Engineer: The target is a Sel1 repeat family protein from Pseudidiomarina donghaiensis, and the binder is a nanobody.

Target sequence: MAEFYFQQAITNDDLASLKAYIEWLDYYVDTTHAKAFPYVLRAAKKNDPKSMGRMSDHYLKGIGTAVNYGAARDWAARAISAGLEDAENELVLALLMSTPPSSTHWYSYTQNTRGGKLYTASSANYGPMNLSGRRIQYVLNLTKYGSIQTQHYDDIIFPREYTNFVTAYKVDCSQRELQEIGYLLLNGDKLVYEALESGRWGWGKPDSTSTTSRLLQRICN

Starting nanobody: EVQLLESGGGLVQPGGSLRLSCAASGRTDDIFAEGWFRQAPGKGREFVATITLFNGLLYYGDSVKGRFTISRDNSKNTAYLQMNSLRAEDTAVYYCAAMVSRNGKINKPSDYDYWGQGTQVTVSS

Predicted structure:
Amino acid sequence: MAEFYFQQAITNDDLASLKAYIEWLDYYVDTTHAKAFPYVLRAAKKNDPKSMGRMSDHYLKGIGTAVNYGAARDWAARAISAGLEDAENELVLALLMSTPPSSTHWYSYTQNTRGGKLYTASSANYGPMNLSGRRIQYVLNLTKYGSIQTQHYDDIIFPREYTNFVTAYKVDCSQRELQEIGYLLLNGDKLVYEALESGRWGWGKPDSTSTTSRLLQRICN
Amino acid sequence: EVQLLESGGGLVQPGGSLRLSCAASGRTDDIFAEGWFRQAPGKGREFVATITLFNGLLYYGDSVKGRFTISRDNSKNTAYLQMNSLRAEDTAVYYCAAMVSRNGKINKPSDYDYWGQGTQVTVSS
């Protein structure tokens, strides 16, 4: 009875009706959210930013579709361009999952004072994009350690063991500025912790002797 | 335990320059970010500038961008704040601060774990 009403409403391909049907499917029909996939896709094609971000999540997790990190990346980028800042988290995850730390696409460019080797990969970058008056590239920095590390100064109760530390940046090459999106801890290729928060630290300039100055030299030519 | 000691404050005319220093000692390996805040009479602590030690990024408050420069000499465990084109509104006690938590916010004073005692900067003709 309610489904008949929604089916008639979405025949007109109206965005508000699609969104109402998606909510009804998610709440009453399928709590895995898989059945909503084709209707989320229709809403995303109508430039609804939240539906674009949700398409990225569908492809990242294989919900109602096969896992597809390229599609996840592309939908997250469209959501970001449409003003959904939270979709930067999905973009970062799509880039990392498509180029995990074990990939041979990572190339070392420096090392830190704690014995970590720092890497970039072009397959873990995305852009440029024009956002808020800046020309931005998304960049993952991978730090590999030769031994298990423990996060000691987290507000989380128990320690986290990791071998790989990923820092996610927005990079503005023309201003030579970076904005850290956050970081991810991995044990090998397995994600064990994420702390992603868009706009957390604002735009910073690398000190001339810093590892981020070397990162910019590699990314910005 | 980290100890922070500021120096370089003083009296200067508008348009003048000063350089503040912050020497860090103790368990300095734990420092994630090191920076400067200032407090004018009757006001809260205002974010001035910070450097993140792990990747060397420099951050500035909006009121000081283009006029102030933060830097660090890691061999001396000393941060510097070069203050140029000083104005009367820059008059304040300047505090050096250090943050040990990577999850803290760079511009939030309550997220900084260690503080110096402050150095007075007075801009007056």

How does this design sit on the target?

Analyst: All the structures and binding outcomes here come from computation, not measurement. Numbering is sequential along each chain and follows no antibody scheme.

In the binder's CDR2, G56 and L58 pair backbone to backbone with target D207 and K205. N55 hydrogen-bonds to target Y169 and T212, L57 rests on target P206 and T212, and Y59 lies along target W201 to G204. In CDR3, R102 and K105 form salt bridges with target E180 and E197, while N103 bonds to target Y183 and R200. Binder G104 and I106 meet target W201, as does F32 from CDR1.

Engineer: Is the prediction a gain, a loss or no change from F54R/K105Y?

Analyst: Essentially no change, so the starting design remains the parent. Position 54 only grazes the target with either side chain. Y105 trades lysine's salt bridge to target E197 for a hydrogen bond and adds packing against target R200, which may be an even exchange.

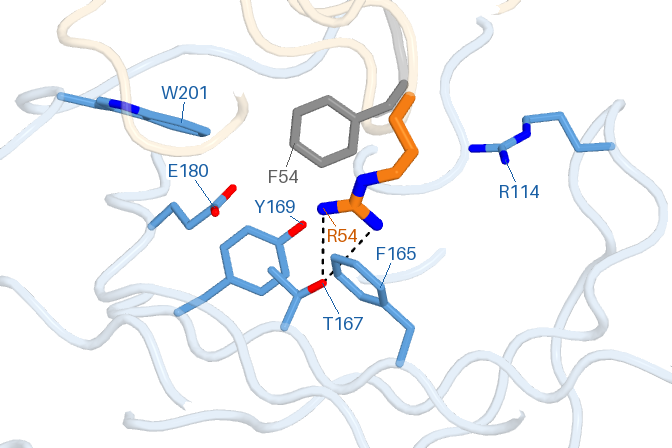
F54R, with the old side chain in gray, the new in orange, and target residues including R114, F165 and E180 in blue. Each close-up shows one of several predicted models, with close polar atoms joined by dashes; the text goes by what most predictions agree on, which may be fewer bonds.

Engineer: If Y59R/I106R were adopted, would it be worth keeping for binding purposes?

Analyst: No, predicted binding declines sharply, and the parent stays. Y59 and I106 both lie against target W201, and the design has no reliable placement once they are replaced. Two charged side chains probably suit that aromatic surface poorly, though their effects cannot be separated.

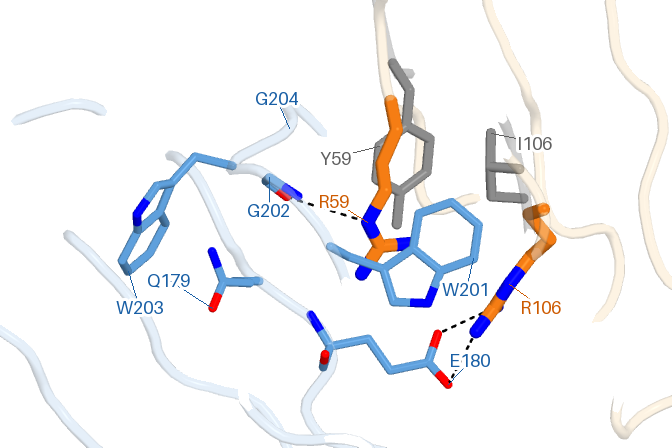
Y59R/I106R beside target E180 and W201 to G204.

Engineer: Is modelled binding worse or better with F54L/L57Y?

Analyst: Far worse, so both changes are dropped. F54 makes little contact in the parent, whereas L57 fits against target P206 and T212. Tyrosine may be too bulky there, but no dependable pose emerges to show it.

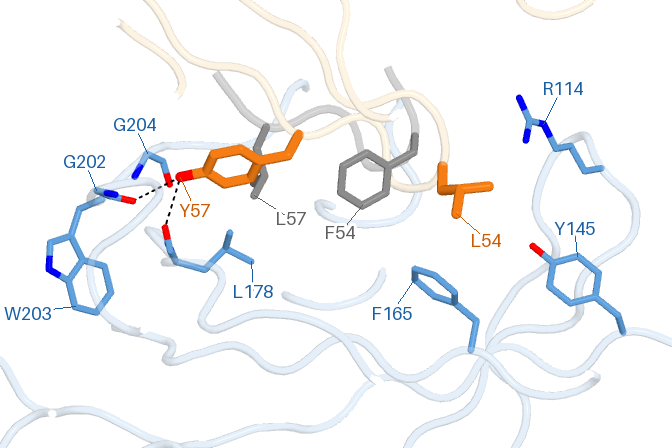
F54L/L57Y near target F165, L178 and G202 to G204.

Engineer: I'd like your view on whether L57Y/G104Y pushes affinity up or down.

Analyst: Well down, by the prediction, and the parent stands. The binder finds no convincing position. Besides repeating the tyrosine at 57, this design puts a ring on G104, whose backbone bonds to target W201. That loop may need glycine's small size or flexibility, but either change could be responsible.

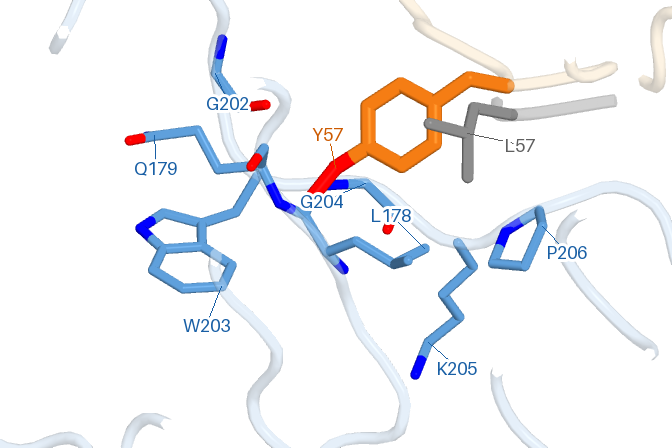
L57Y with target L178 and G202 to P206.

Engineer: Is F32I/I106L expected to be affinity-enhancing or affinity-reducing?

Analyst: It is expected to be enhancing, and it becomes the parent. Both positions touch target W201 before and after, and binder T52 now joins them. The reshaped hydrophobic side chains may fit the tryptophan more closely, although neither can be credited alone. The gain comes despite binder R102 approaching the similarly charged target R200.

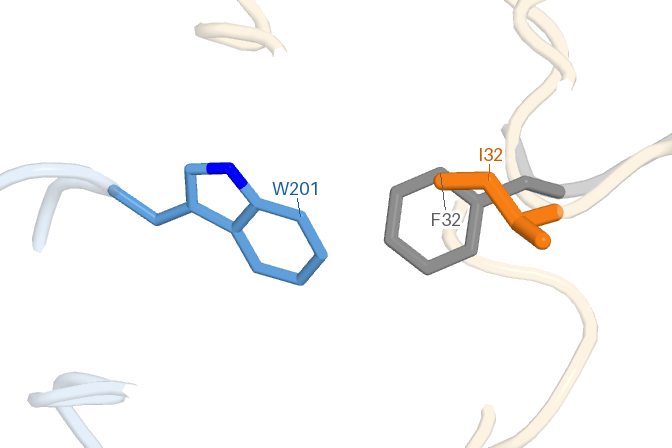
F32I next to target W201.

Engineer: Gain, loss or no change from F54R/L58T?

Analyst: A predicted gain, making this the new parent. F54 had come to rest on target W201, while R54 lies against target F165 and forms a salt bridge with target E180. T58 keeps leucine's backbone pairing with target K205 and its contact with target D207, and its hydroxyl adds a bond to the K205 backbone.

Nearby, binder N55 gains a bond to target E180, Y59 bonds to the backbone of target G202, and L57 reaches target L178. Some packing on target T212 is lost, and binder R102 leaves target F165. Since F54R brings no gain alongside K105Y, its value may depend on its neighbours, or T58 may matter more.

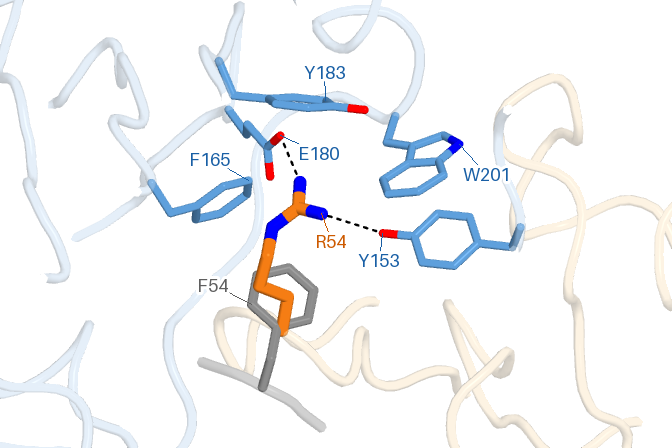
F54R among target F165, E180, Y183 and W201.

Engineer: Would R27H/T58E be worth keeping?

Analyst: No, computed binding falls steeply. Position 27 in CDR1 gives up only a glancing contact with target H152. E58 retains the backbone pairing, but loses threonine's extra hydrogen bond and puts a negative charge beside target D207. That looks the likelier cause.

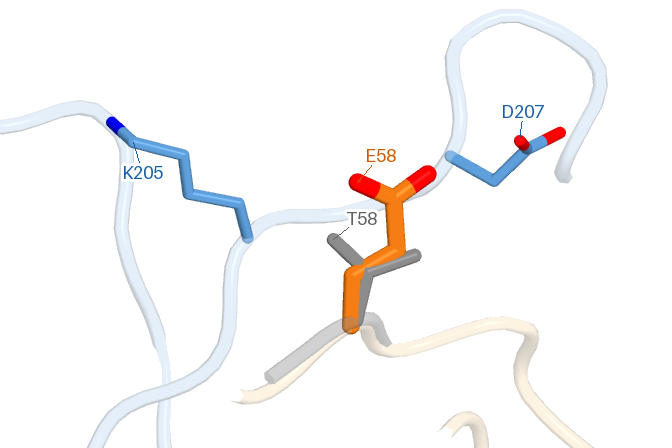
T58E beside target K205 and D207.

Engineer: Is binding worse or better with T52V/R102K?

Analyst: Better in the prediction, so both changes carry forward. V52 touches target W201 as threonine does, with a methyl in place of the hydroxyl, which may suit the ring. In the parent, R102 lies against target Y153 and Y183 and pairs with target E197. K102 keeps only Y153 of these and adds a backbone hydrogen bond to target R200. Binder framework residue R72 also gains a backbone bond to target D207. The contacts leave open which change outweighs the lost salt bridge.

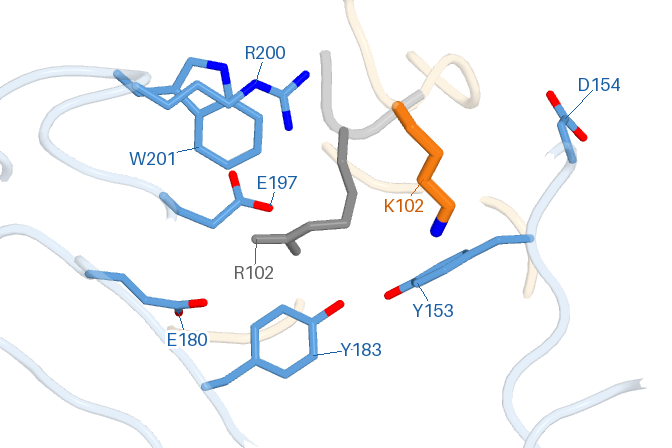
R102K among target Y153, Y183, E197 and R200.

Engineer: Does T58F/N103E push affinity up or down?

Analyst: Predicted affinity goes far down, and the parent is kept. Where N103 only brushes target R200, E103 forms a salt bridge with it and contacts target Y153, Y183 and W201. However, F58 lacks the hydroxyl that bonds to target K205. Binder I51 and R72 also let go of target D207, and Y59 loses its bond to target G202. The added CDR3 contacts apparently cannot make up for a disturbed CDR2.

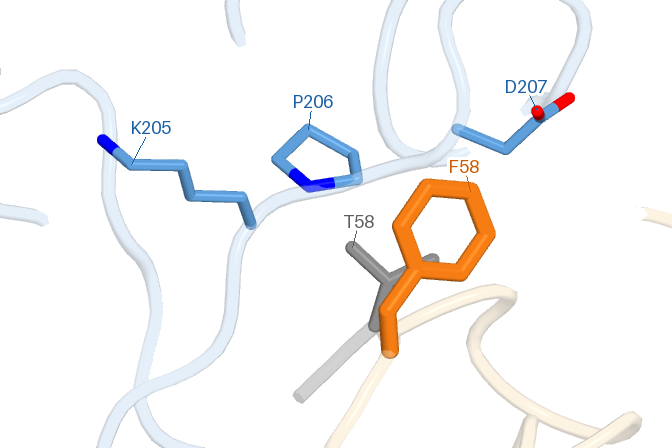
T58F with target K205, P206 and D207.

Engineer: Is R54Q/L57K expected to enhance or reduce affinity?

Analyst: It is expected to reduce it greatly, so it is set aside. Glutamine cannot make R54's salt bridge to target E180, and lysine brings a charge to where L57 meets the nonpolar target L178 and P206. Both explanations are inferences, since the design has no trustworthy pose.

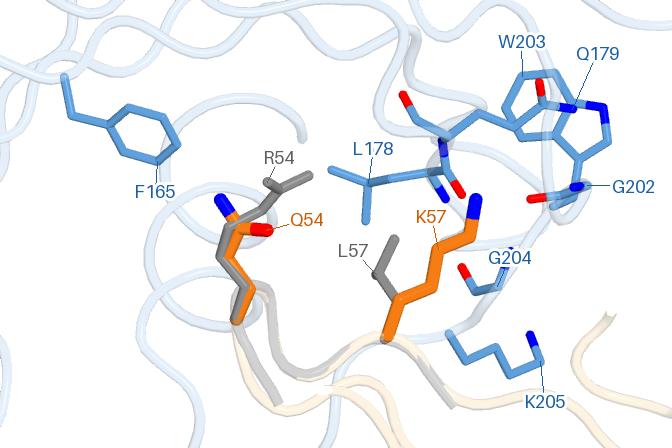
R54Q/L57K laid onto the parent's pose, near target F165, L178 and G202 to K205.

Engineer: Gain, loss or no change from N55F/K102Q?

Analyst: A large predicted loss, leaving the parent in place. F55 spreads over target F165, T167, Y169 and E180, but asparagine's hydrogen bond to E180 disappears, along with binder R54's salt bridge and R72's bond to target D207. Q102 keeps the backbone bond to target R200 and swaps packing on target Y153 for a bond to target H152. Covering E180 with a ring while removing its polar partners is plausibly costly.

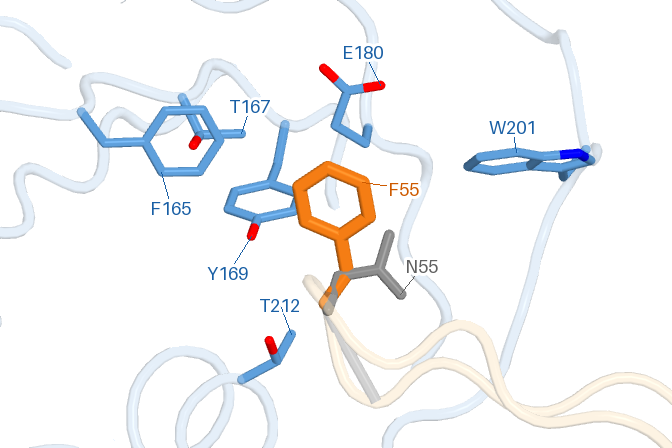
N55F among target F165, T167, Y169 and E180.

Engineer: If N55P/L106I were adopted, would it be worth keeping?

Analyst: No, modelled binding declines severely. Position 106 stays on target W201, and P55 still touches target Y169 and T212. But proline cannot donate a hydrogen bond to target E180, and binder R54 loses both that glutamate and target F165. Binder R72's bond goes too. As with phenylalanine, this suggests that N55 helps organize the contacts around E180.

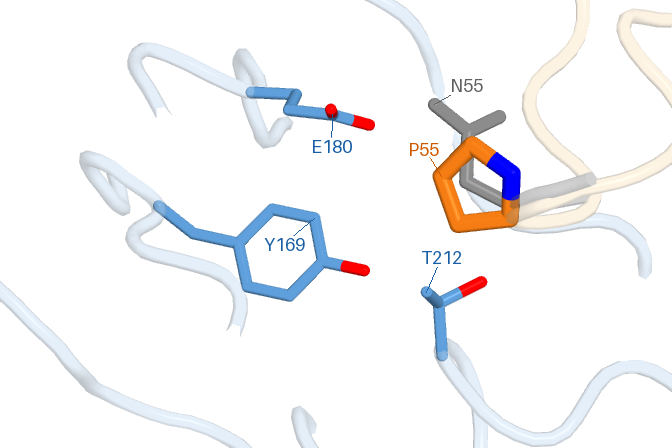
N55P beside target Y169, E180 and T212.

Engineer: Is binding worse or better with T58P/Y59L?

Analyst: It is predicted to be much worse, with no settled pose, and the parent stays. Proline has neither the backbone NH used in strand pairing nor the hydroxyl that T58 offers target K205. Leucine lacks Y59's flat ring and its bond to target G202. Either could loosen CDR2 from the target.

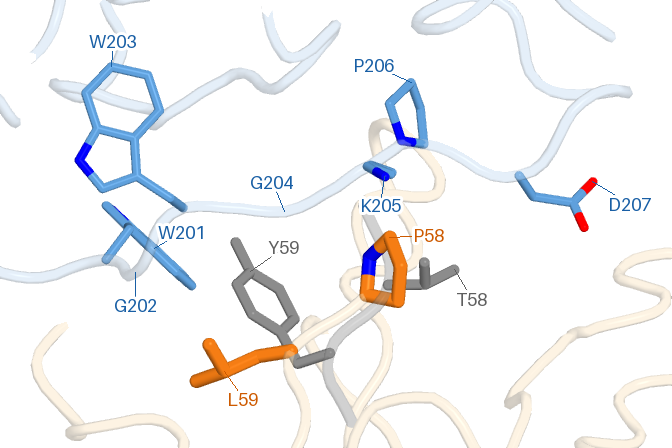
T58P/Y59L along target W201 to D207.

Engineer: In your view, does T58D/N103Y move affinity up or down?

Analyst: Computed affinity drops a long way, so neither change is kept. Position 103 still only skims target R200. D58 holds the backbone pairing but loses the side-chain bond to target K205, and binder R72 loses its bond to target D207. Like glutamate, aspartate sets a negative charge next to D207, so repulsion probably contributes.

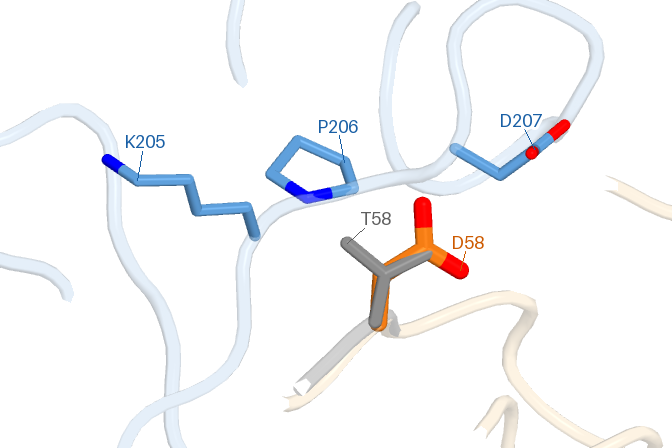
T58D near target K205, P206 and D207.

Engineer: Is T58I/Y59D expected to be affinity-enhancing or affinity-reducing?

Analyst: It is expected to be strongly reducing, and the parent holds. No credible complex appears. Isoleucine is branched like threonine but has no hydroxyl for target K205, and aspartate replaces the ring lying on target W201, W203 and G204 with a short, charged group. Both losses may matter.

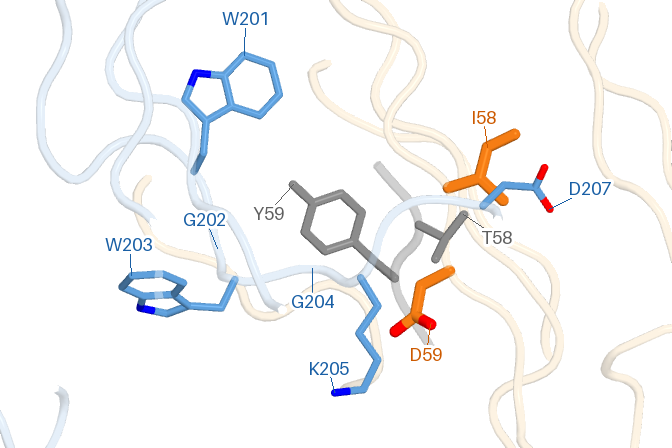
T58I/Y59D with target W201 to K205 and D207.

Engineer: Gain, loss or no change from V52Y/Y59S?

Analyst: A heavy predicted loss, so the design is discarded. Tyrosine may crowd target W201 where valine fits, while serine is too short to cover the surface under Y59. The placement is too uncertain to confirm either idea.

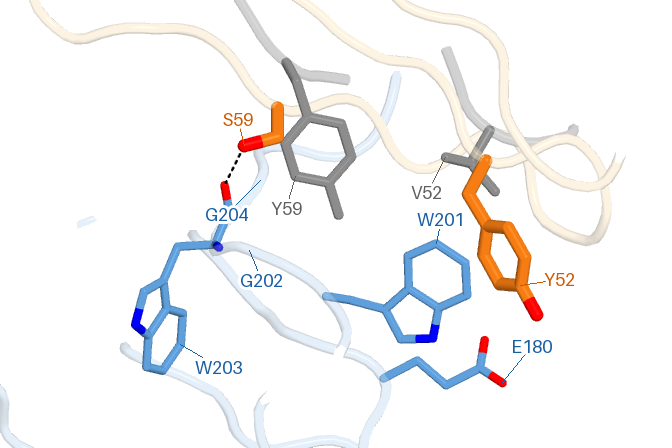
V52Y/Y59S beside target E180 and W201 to G204.

Engineer: Would L57V/G104R be worth keeping for binding purposes?

Analyst: No, predicted binding declines. The shorter V57 keeps target L178 but touches G204 in place of P206. R104 loses glycine's backbone bond to target R200 and makes only faint contact. Binder N103 gains a bond to R200, but K102 and R72 lose their backbone bonds to the target. Arginine may be unsettling the loop, though the change at 57 could also contribute.

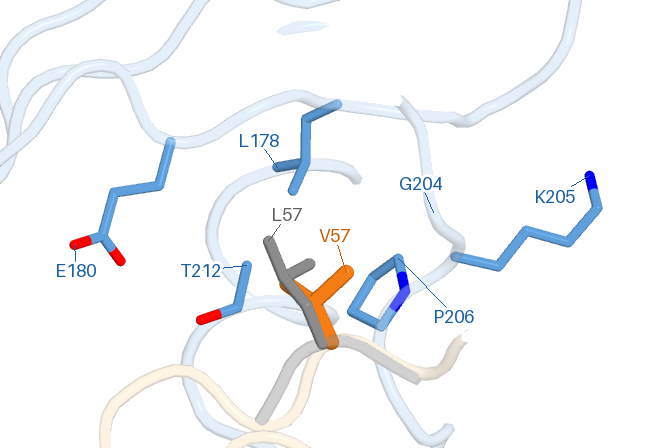
L57V with target L178, G204 and P206.

Engineer: Which design is best overall?

Analyst: The one carrying F32I/T52V/F54R/L58T/R102K/I106L. It is predicted to bind far better than the start, with a confidently modelled interface.

Final sequence: EVQLLESGGGLVQPGGSLRLSCAASGRTDDIIAEGWFRQAPGKGREFVATIVLRNGLTYYGDSVKGRFTISRDNSKNTAYLQMNSLRAEDTAVYYCAAMVSKNGKLNKPSDYDYWGQGTQVTVSS

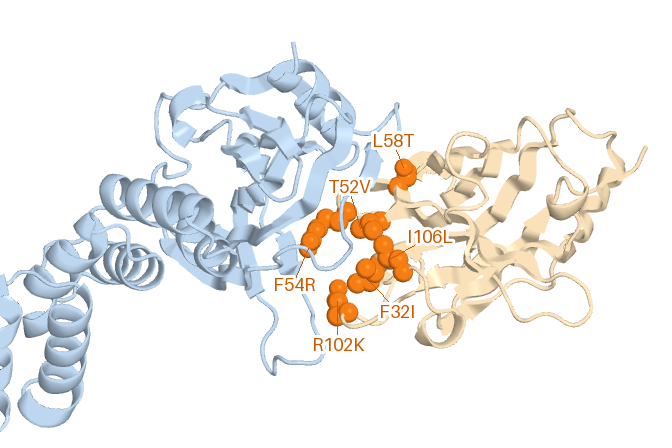
The final complex, with the target in pale blue, the binder in pale orange, and side chains that differ from the start as orange spheres.

Engineer: What does this target want from a binder?

Analyst: The predictions favor a CDR2 paired with the backbone of target K205 and D207 through binder T58 and G56, with threonine's hydroxyl adding a bond. They favor leucine at 57 against target L178 and P206, and tyrosine at 59 along target W201 to G204. Around W201, they prefer aliphatic side chains at binder 32, 52 and 106. Target E180 is best served by polar partners, binder R54 and N55, while K102 and G104 hold CDR3 to target R200 through backbone bonds.

They disfavor acidic or nonpolar replacements for T58, losing the ring at 59, tyrosine or lysine at 57, nonpolar residues at 55, and large side chains at 104. Because the changes come in pairs, each preference is an inference, but added contacts seem to help only while the CDR2 hydrogen bonds stay intact.